# A nanobody against an actinomycete AAA family ATPase

The target is an AAA family ATPase from Actinomycetes, possibly a single domain of it.

Target sequence: MRLSRIVVKNFRNLVNIDVPLTRHTVIVGENRSGKSNLLHAMRLVLDNTISGDQRRLRPEDFWEGLATADADPTSSGESIEVSLEVTDFEDEASVVATLGDALVTGKPLTARLTYRWEPDPLVDEDVVYRARLYGGADDQ

Starting nanobody, numbered sequentially: QVQLQESGGGLVQAGGSLRLSCAASGNTISNYYVGWYRQAPGKEREFVAGIMSDFTEGADSVKGRFTISRDNAKNTVYLQMNSLKPEDTAVYYCAAGFLLASGAYWGQGTQVTVSS

Co-folded model of the target and the binder:
Amino acid sequence: MRLSRIVVKNFRNLVNIDVPLTRHTVIVGENRSGKSNLLHAMRLVLDNTISGDQRRLRPEDFWEGLATADADPTSSGESIEVSLEVTDFEDEASVVATLGDALVTGKPLTARLTYRWEPDPLVDEDVVYRARLYGGADDQ
Amino acid sequence: QVQLQESGGGLVQAGGSLRLSCAASGNTISNYYVGWYRQAPGKEREFVAGIMSDFTEGADSVKGRFTISRDNAKNTVYLQMNSLKPEDTAVYYCAAGFLLASGAYWGQGTQVTVSS
Repeated sequence: MRLSRIVVKNFRNLVNIDVPLTRHTVIVGENRSGKSNLLHAMRLVLDNTISGDQRRLRPEDFWEGLATADADPTSSGESIEVSLEVTDFEDEASVVATLGDALVTGKPLTARLTYRWEPDPLVDEDVVYRARLYGGADDQ
Repeated sequence: QVQLQESGGGLVQAGGSLRLSCAASGNTISNYYVGWYRQAPGKEREFVAGIMSDFTEGADSVKGRFTISRDNAKNTVYLQMNSLKPEDTAVYYCAAGFLLASGAYWGQGTQVTVSS
């Protein structure tokens, strides 16, 4: 099993990245903050020890270009997204069974895992955000 | 079912080195996300370093000093700790989680004490 793709939207200085990965691909950041932010974004998806409360992000975690004149990026209703794809697990029956609902393509067999920091649709009076981690294709 | 056992903790002088081991049994952890976490007395548990496949990451507070690695043949994850500081004193835990699983398997922890 290996990481095969990373997508990040609106997270700190990561505006909209979509990078295919190979076994020998080295992610080269132009600056130190971009590389550090990418590693933090990946942990939001990969680290199962993070509870729902610990997955909560703050307004400063948004790309600052979403801020309005009032300097609150959450007023735009935009979301932060991190998606990771994994592949090379066809020969591991327990992995295939566990990731069955997360599959997005069969050739090669690929699963997608997505973290979203998004407006909570159950709360309309104030803009309240929620963390969501799910597998598979986009589900709206 | 995975069981994790940390080892390699102890007392060391500032500037010294230790290597922690997280040995897994019950199942292979080669496809798991394995992390090291630490908790000092009266503080919240914090992330130290993580590994999955060839991907590694570390907290800013330990960057350049701590290195996470894995030996799949031994079903073991390591934390190499160099240039240790008194503020690194904590109980160190490893945890292993499979992708999309609710929660993770935890070790019982190993004490690291760095004297000035």

Every structure and change in binding described here comes from computation rather than measurement.

## CDR2 and the target's hydrophobic patch

Trial 1. In the binder's CDR2, D54 grazes target R23, and F55 rests on target L3, L39, M42 and L46. In CDR3, F98 lies against target V95, T98 and L99, and its backbone hydrogen-bonds to target N48. Are D54S, F55I and F98W together enhancing, neutral or detrimental?

Prediction: Strongly detrimental. The variant cannot be placed reliably, and the starting design remains the baseline. Isoleucine may cover the patch less well than a flat ring, or tryptophan may be too bulky.

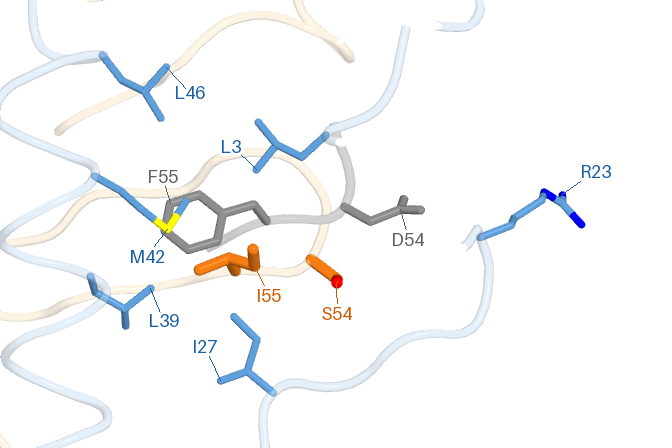
F55I and D54S near target L3, R23, L39, M42 and L46, with old side chains gray, new ones orange and target residues blue. Each close-up shows one of several predicted models, with close polar atoms joined by dashes; some don't hold up in repeat predictions, and the text doesn't count them.

Trial 2. Binder F55 covers that same patch, while CDR3's G97 skims target N48, and A104 skims target N48 and T49. Would F55L, G97N and A104D help or hurt the interaction?

Prediction: Hurt, badly. No dependable binding arrangement emerges, so the baseline stays. Leucine preserves hydrophobicity but not the ring's shape, and the other substitutions add polar bulk where room may be scarce.

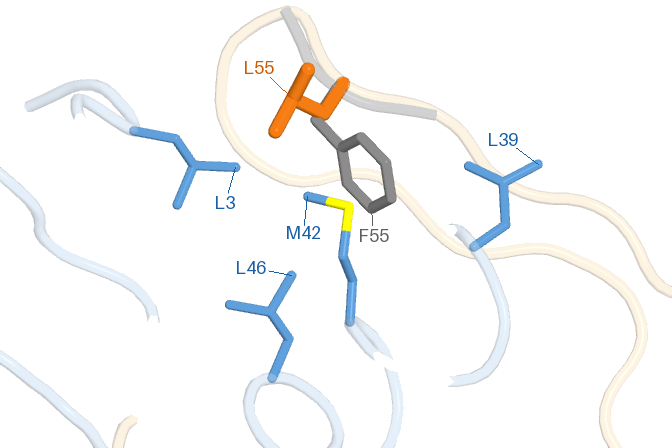
F55L among target L3, L39, M42 and L46, with the variant overlaid on the earlier pose.

## The CDR3 loop

Trial 3. Binder L99 contacts target M1, V86 and L113, binder L100 contacts target L113, L133 and Y134, and binder A101 makes a backbone hydrogen bond to target N48. Do L99T, L100Y and A101K cost any binding?

Prediction: Yes, binding is lost, and the baseline stays. Binder Y100 adds hydrogen bonds to the backbone of target V45, Y134 and G135, and binder K101 forms a salt bridge with target D101. However, binder T99 retains only target L113, and hydrogen bonds from binder S53, D60 and F98 disappear. The new polar contacts apparently fail to repay these losses.

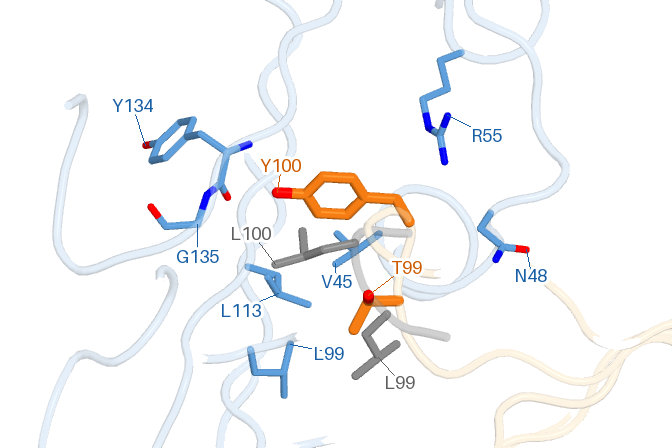
L100Y and L99T near target V45, L113, Y134 and G135.

Trial 4. Binder F98 leans on the target helix at V95, T98 and L99. Binder F98 and A101 both bond to target N48 through their backbones, and binder G103 only brushes it. How do F98P, A101G and G103A affect affinity?

Prediction: Affinity increases, and all three substitutions enter the baseline. Binder P98 gives up the helix but keeps its hydrogen bond, while G101 and A103 touch target N48 only lightly. Binder L99 trades target V86 for target L99, binder A104 settles on target T49, and binder S53 on target M1. Proline and glycine may together favor a better-fitting loop shape, though neither is tested alone.

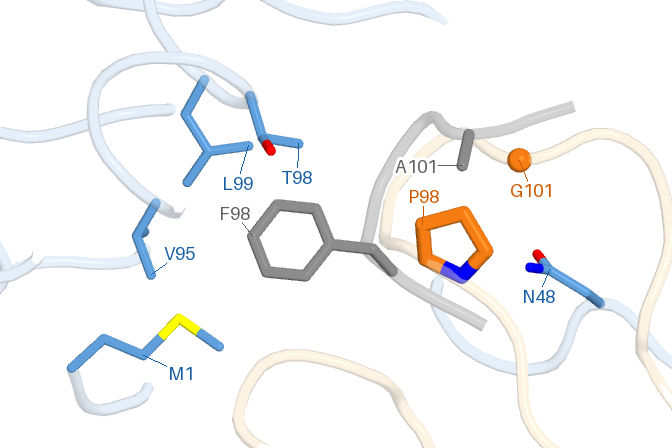
F98P and A101G near target N48, V95, T98 and L99.

## CDR1 and the target helix around V95

Trial 5. In this baseline, CDR1's N31 touches target V95, CDR2's S53 rests on target M1 and hydrogen-bonds to its backbone, and CDR3's A103 brushes target N48. Is binding lost with N31P, S53G and A103R?

Prediction: No, it is gained, and all three carry forward. Binder P31 spreads across target S94, V95 and T98, and binder R103 makes a backbone hydrogen bond to target N48. Binder G53 nearly lets go of target M1, but neighboring D54 now pairs with it backbone to backbone. Binder M52 also reaches target V86, and binder F47 reaches target L39. Proline's nonpolar ring plausibly suits the helix, while glycine may let CDR2 settle closer.

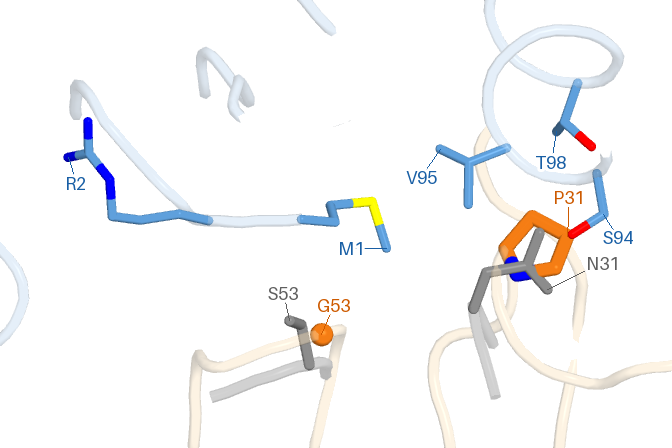
N31P and S53G near target M1, S94, V95 and T98.

Trial 6. Binder S30 skirts target M1, E92, S94 and V95, binder P31 sits on the helix, and binder G97 skims target N48. Might S30L, P31V and G97F reduce the binder's hold?

Prediction: Yes, the hold is greatly reduced, and the baseline stays. Binder L30 remains peripheral, V31 keeps proline's partners, and F97 presses on target D47, N48 and T49. Meanwhile, packing is lost between binder Y37, F47 and M52 and, respectively, target T49, L39 and V86. The added ring may wedge the surfaces apart.

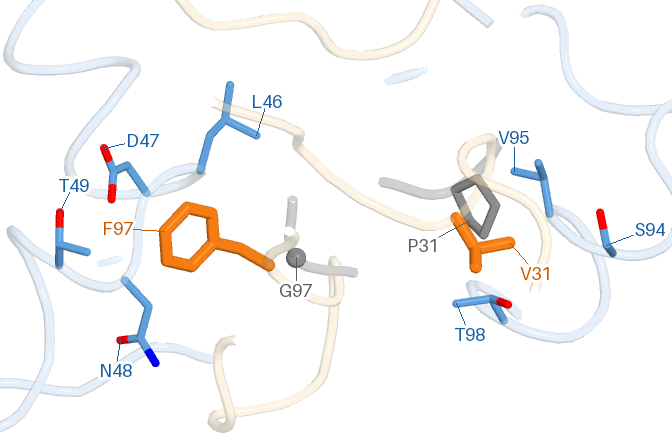
P31V and G97F near target D47, N48, T49, S94, V95 and T98.

Trial 7. Binder P31 meets target S94, V95 and T98, binder F55 now covers target L3, M42 and L46, and binder G97 lies near target N48. How would you classify P31N, F55Y and G97K: enhancing, neutral or detrimental?

Prediction: Strongly detrimental, so the baseline stays. Binder N31 hydrogen-bonds to target S94 and T98, Y55 keeps the patch, and K97 reaches target I50. Yet binder Y37, F47 and M52 lose the same packing as in trial 6, suggesting that a large residue at 97 shifts the binder.

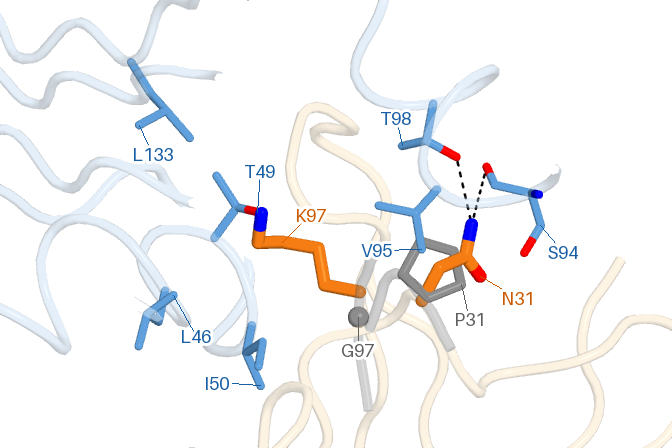
P31N and G97K near target T49, I50, S94, V95 and T98.

## CDR2 and the target's strands

Trial 8. Binder G53 lightly touches target M1, binder G58 lightly touches target L39, and binder L100 lies on target L113, Y134 and G135. Would G53K, G58D and L100K help or hurt?

Prediction: Hurt, severely. The variant finds no convincing position, and the baseline stays. Charges are costly to bury against hydrophobic surfaces, and losing two glycines may also strain CDR2.

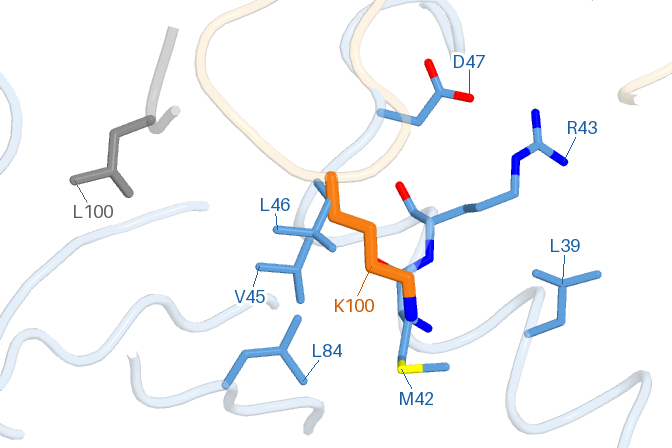
L100K with target M42, R43, V45 and L46, the variant overlaid on the earlier pose.

Trial 9. Binder F55 occupies the hydrophobic patch, binder G58 borders target L39, and binder G101 now has a backbone hydrogen bond to target N48. Is there a binding cost to F55M, G58T and G101T?

Prediction: Yes, a large one, and the baseline stays. Binder M55 moves to target K35 and L39, T58 makes no lasting contact, and both T101 and R103 lose their bonds to target N48. Binder M52 and L99 also release target V86 and L113, respectively. Flexible methionine may anchor the loop less well than phenylalanine.

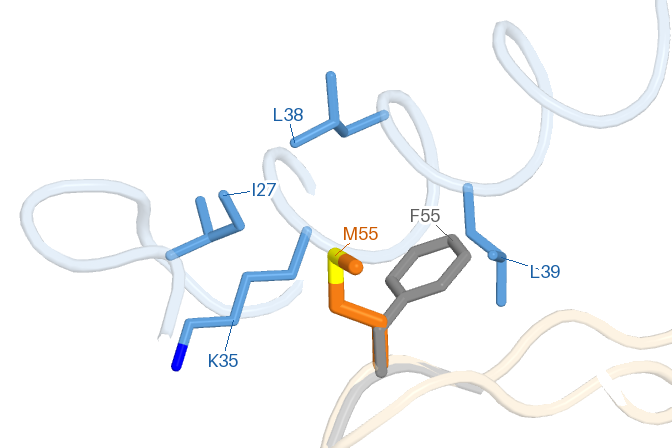
F55M near target K35, L38 and L39, with the old binder overlaid on the new pose.

Trial 10. Binder P31 rests on the helix, binder M52 contacts target L3, L46 and V86, and binder D54 pairs with the backbone of target M1. What do P31N, M52I and D54G do to affinity?

Prediction: Affinity decreases, and the baseline stays. Binder N31 touches target M1 and V95, I52 exchanges target V86 for M1, and G54 drifts out of contact. Binder F55 also loses target L46, and binder G101 its bond to target N48. Isoleucine may lack methionine's reach, and glycine may loosen the backbone pairing.

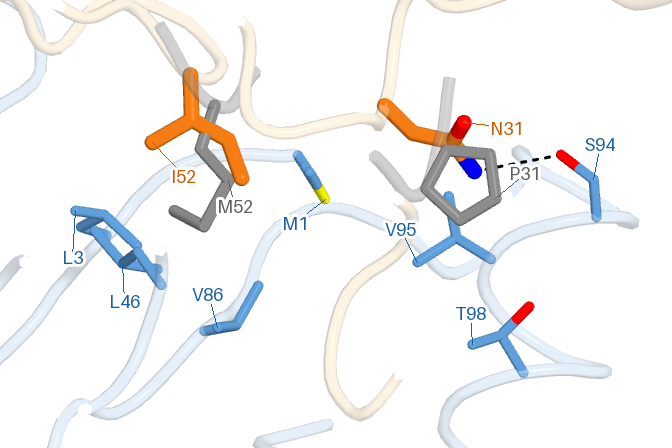
P31N and M52I near target M1, L3, L46, V86 and V95.

Trial 11. Binder M52 and F55 share target L3 and L46, while binder R103 bonds through its backbone to target N48. Is binding lost with M52L, F55Y and R103P?

Prediction: Yes, it declines sharply. No trustworthy complex results, and the baseline stays. Proline cannot donate a backbone hydrogen bond, and tyrosine brings a hydroxyl to a nonpolar patch; either could contribute.

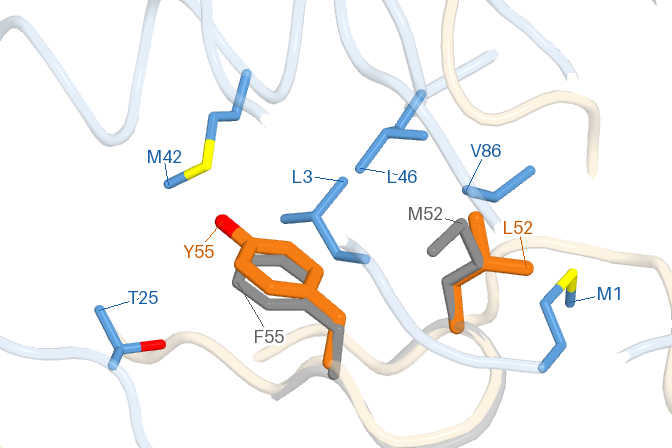
F55Y and M52L near target L3, M42, L46 and V86, with the variant overlaid on the earlier pose.

## Around the target's D47–T49 loop

Trial 12. CDR1's Y33 lies against target L46 and D47, and the backbones of binder G101 and R103 bond to target N48. Do Y33A, G101L and R103P weaken the hold?

Prediction: Yes, considerably. The binder's placement becomes uncertain, and the baseline stays. Alanine removes a broad aromatic surface, while leucine and proline may distort the turn that grips target N48.

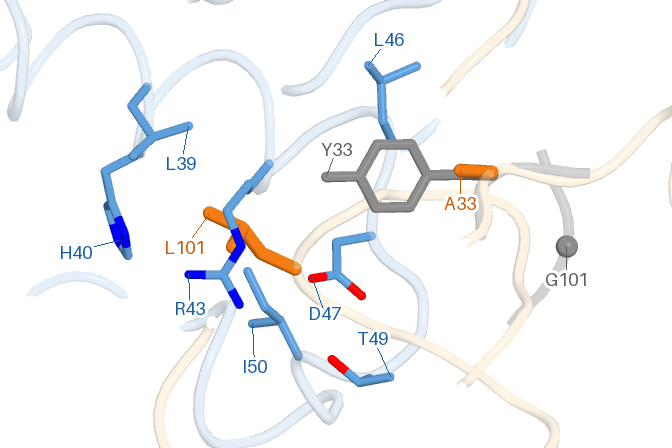
G101L and Y33A near target R43, L46, D47 and T49, with the variant overlaid on the earlier pose.

Trial 13. Binder F55 covers target L3, M42 and L46, binder G97 skims target N48, and binder L100 meets target L113, Y134 and G135. Are F55H, G97L and L100V enhancing, neutral or detrimental?

Prediction: Strongly detrimental. With no reliable fit, the baseline stays. Histidine is more polar than phenylalanine and valine shorter than leucine, so both hydrophobic contacts may suffer, while position 97 again gains bulk.

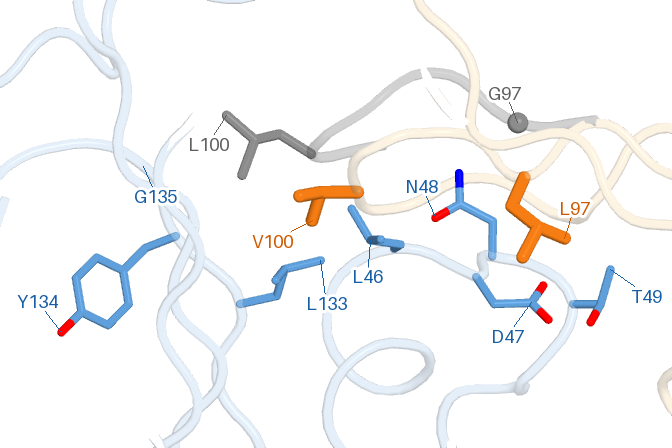
L100V and G97L near target N48, L133, Y134 and G135, with the variant overlaid on the earlier pose.

Trial 14. In CDR1, T28 grazes target S94, P31 sits on the helix, and Y33 contacts target L46 and D47. Would T28D, P31N and Y33S help or hurt?

Prediction: Hurt, substantially. No credible arrangement appears, and the baseline stays. As in trial 12, the loss of the aromatic ring at binder position 33 is a plausible contributor.

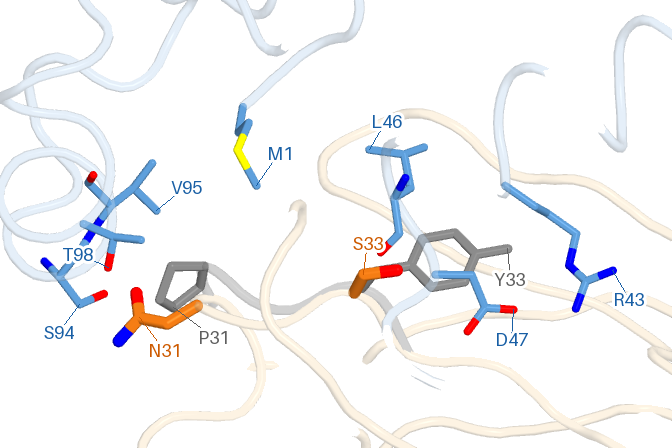
P31N and Y33S near target L46, D47, S94, V95 and T98, with the variant overlaid on the earlier pose.

Trial 15. Binder G58 borders target L39, and binder G97 and S102 make only glancing contact with target N48. Do G58T, G97Y and S102N cost any binding?

Prediction: Yes, a great deal. The modelled complex is unreliable, and the baseline stays. These slight contacts do not explain the loss, though the glycines may provide clearance or permit backbone angles that larger residues resist.

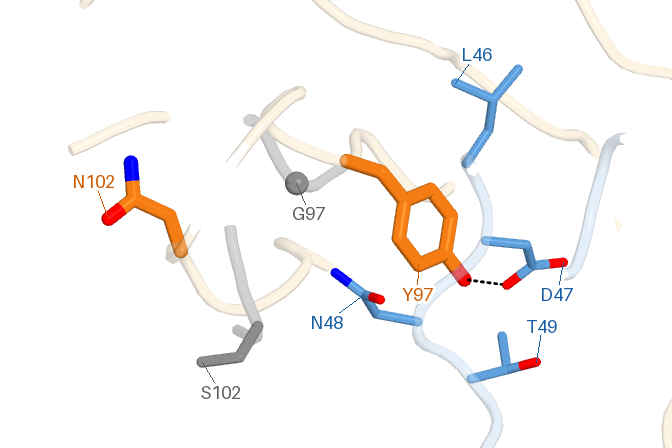
G97Y and S102N near target L46, D47, N48 and T49.

Trial 16. CDR2's E57 rests on target L39, and binder P98 and G101 bond to target N48 through their backbones. How do E57W, P98T and G101T affect affinity?

Prediction: Affinity decreases steeply. The variant has no well-defined position, and the baseline stays. The threonines may undo the CDR3 shape adopted in trial 4, or tryptophan may crowd the target helix.

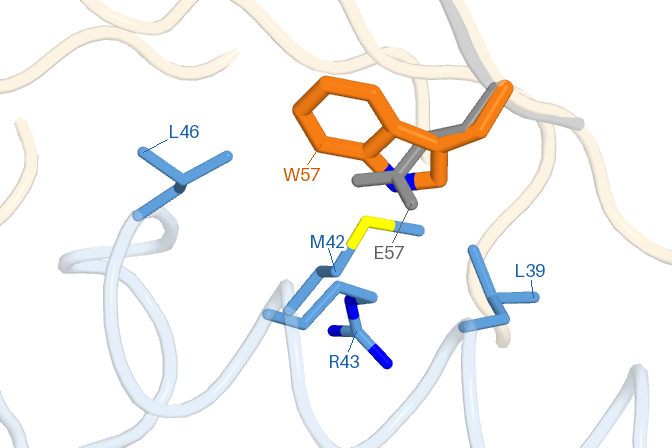
E57W near target L39, M42, R43 and L46, with the variant overlaid on the earlier pose.

## What this target wants from a binder

The best design comes from trial 5 and carries N31P, S53G, F98P, A101G and G103R relative to the start. Its modelled interface is confident, and it is predicted to bind far better than the starting nanobody.

Final sequence: QVQLQESGGGLVQAGGSLRLSCAASGNTISPYYVGWYRQAPGKEREFVAGIMGDFTEGADSVKGRFTISRDNAKNTVYLQMNSLKPEDTAVYYCAAGPLLGSRAYWGQGTQVTVSS

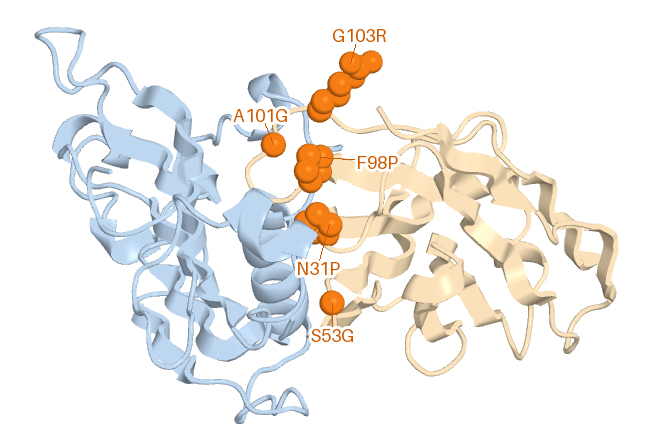
The whole final complex, with the target pale blue, the binder pale orange and side chains that differ from the start as orange spheres.

Because substitutions always come in groups, lessons about single positions are inferences. The predictions favor hydrophobic coverage: binder M52 and F55 over target L3, M42, L46 and V86, an aromatic Y33 against target L46 and D47, and leucines at binder 99 and 100 around target L113. Compact, nonpolar P31 suits the target helix at S94, V95 and T98.

They also favor a CDR3 that grips target N48 through its backbone, using P98, G101 and R103. The binder's framework contributes too, with Y37 hydrogen-bonding to target D47 and T49, D60 to target S36, F47 resting on target L39 and R43, and W106 on target T49.

The predictions argue against replacing binder F55, shrinking Y33, enlarging the glycines at 58, 97 and 101, or putting proline at 103. They do not reward new hydrogen bonds or salt bridges that come at the expense of existing packing.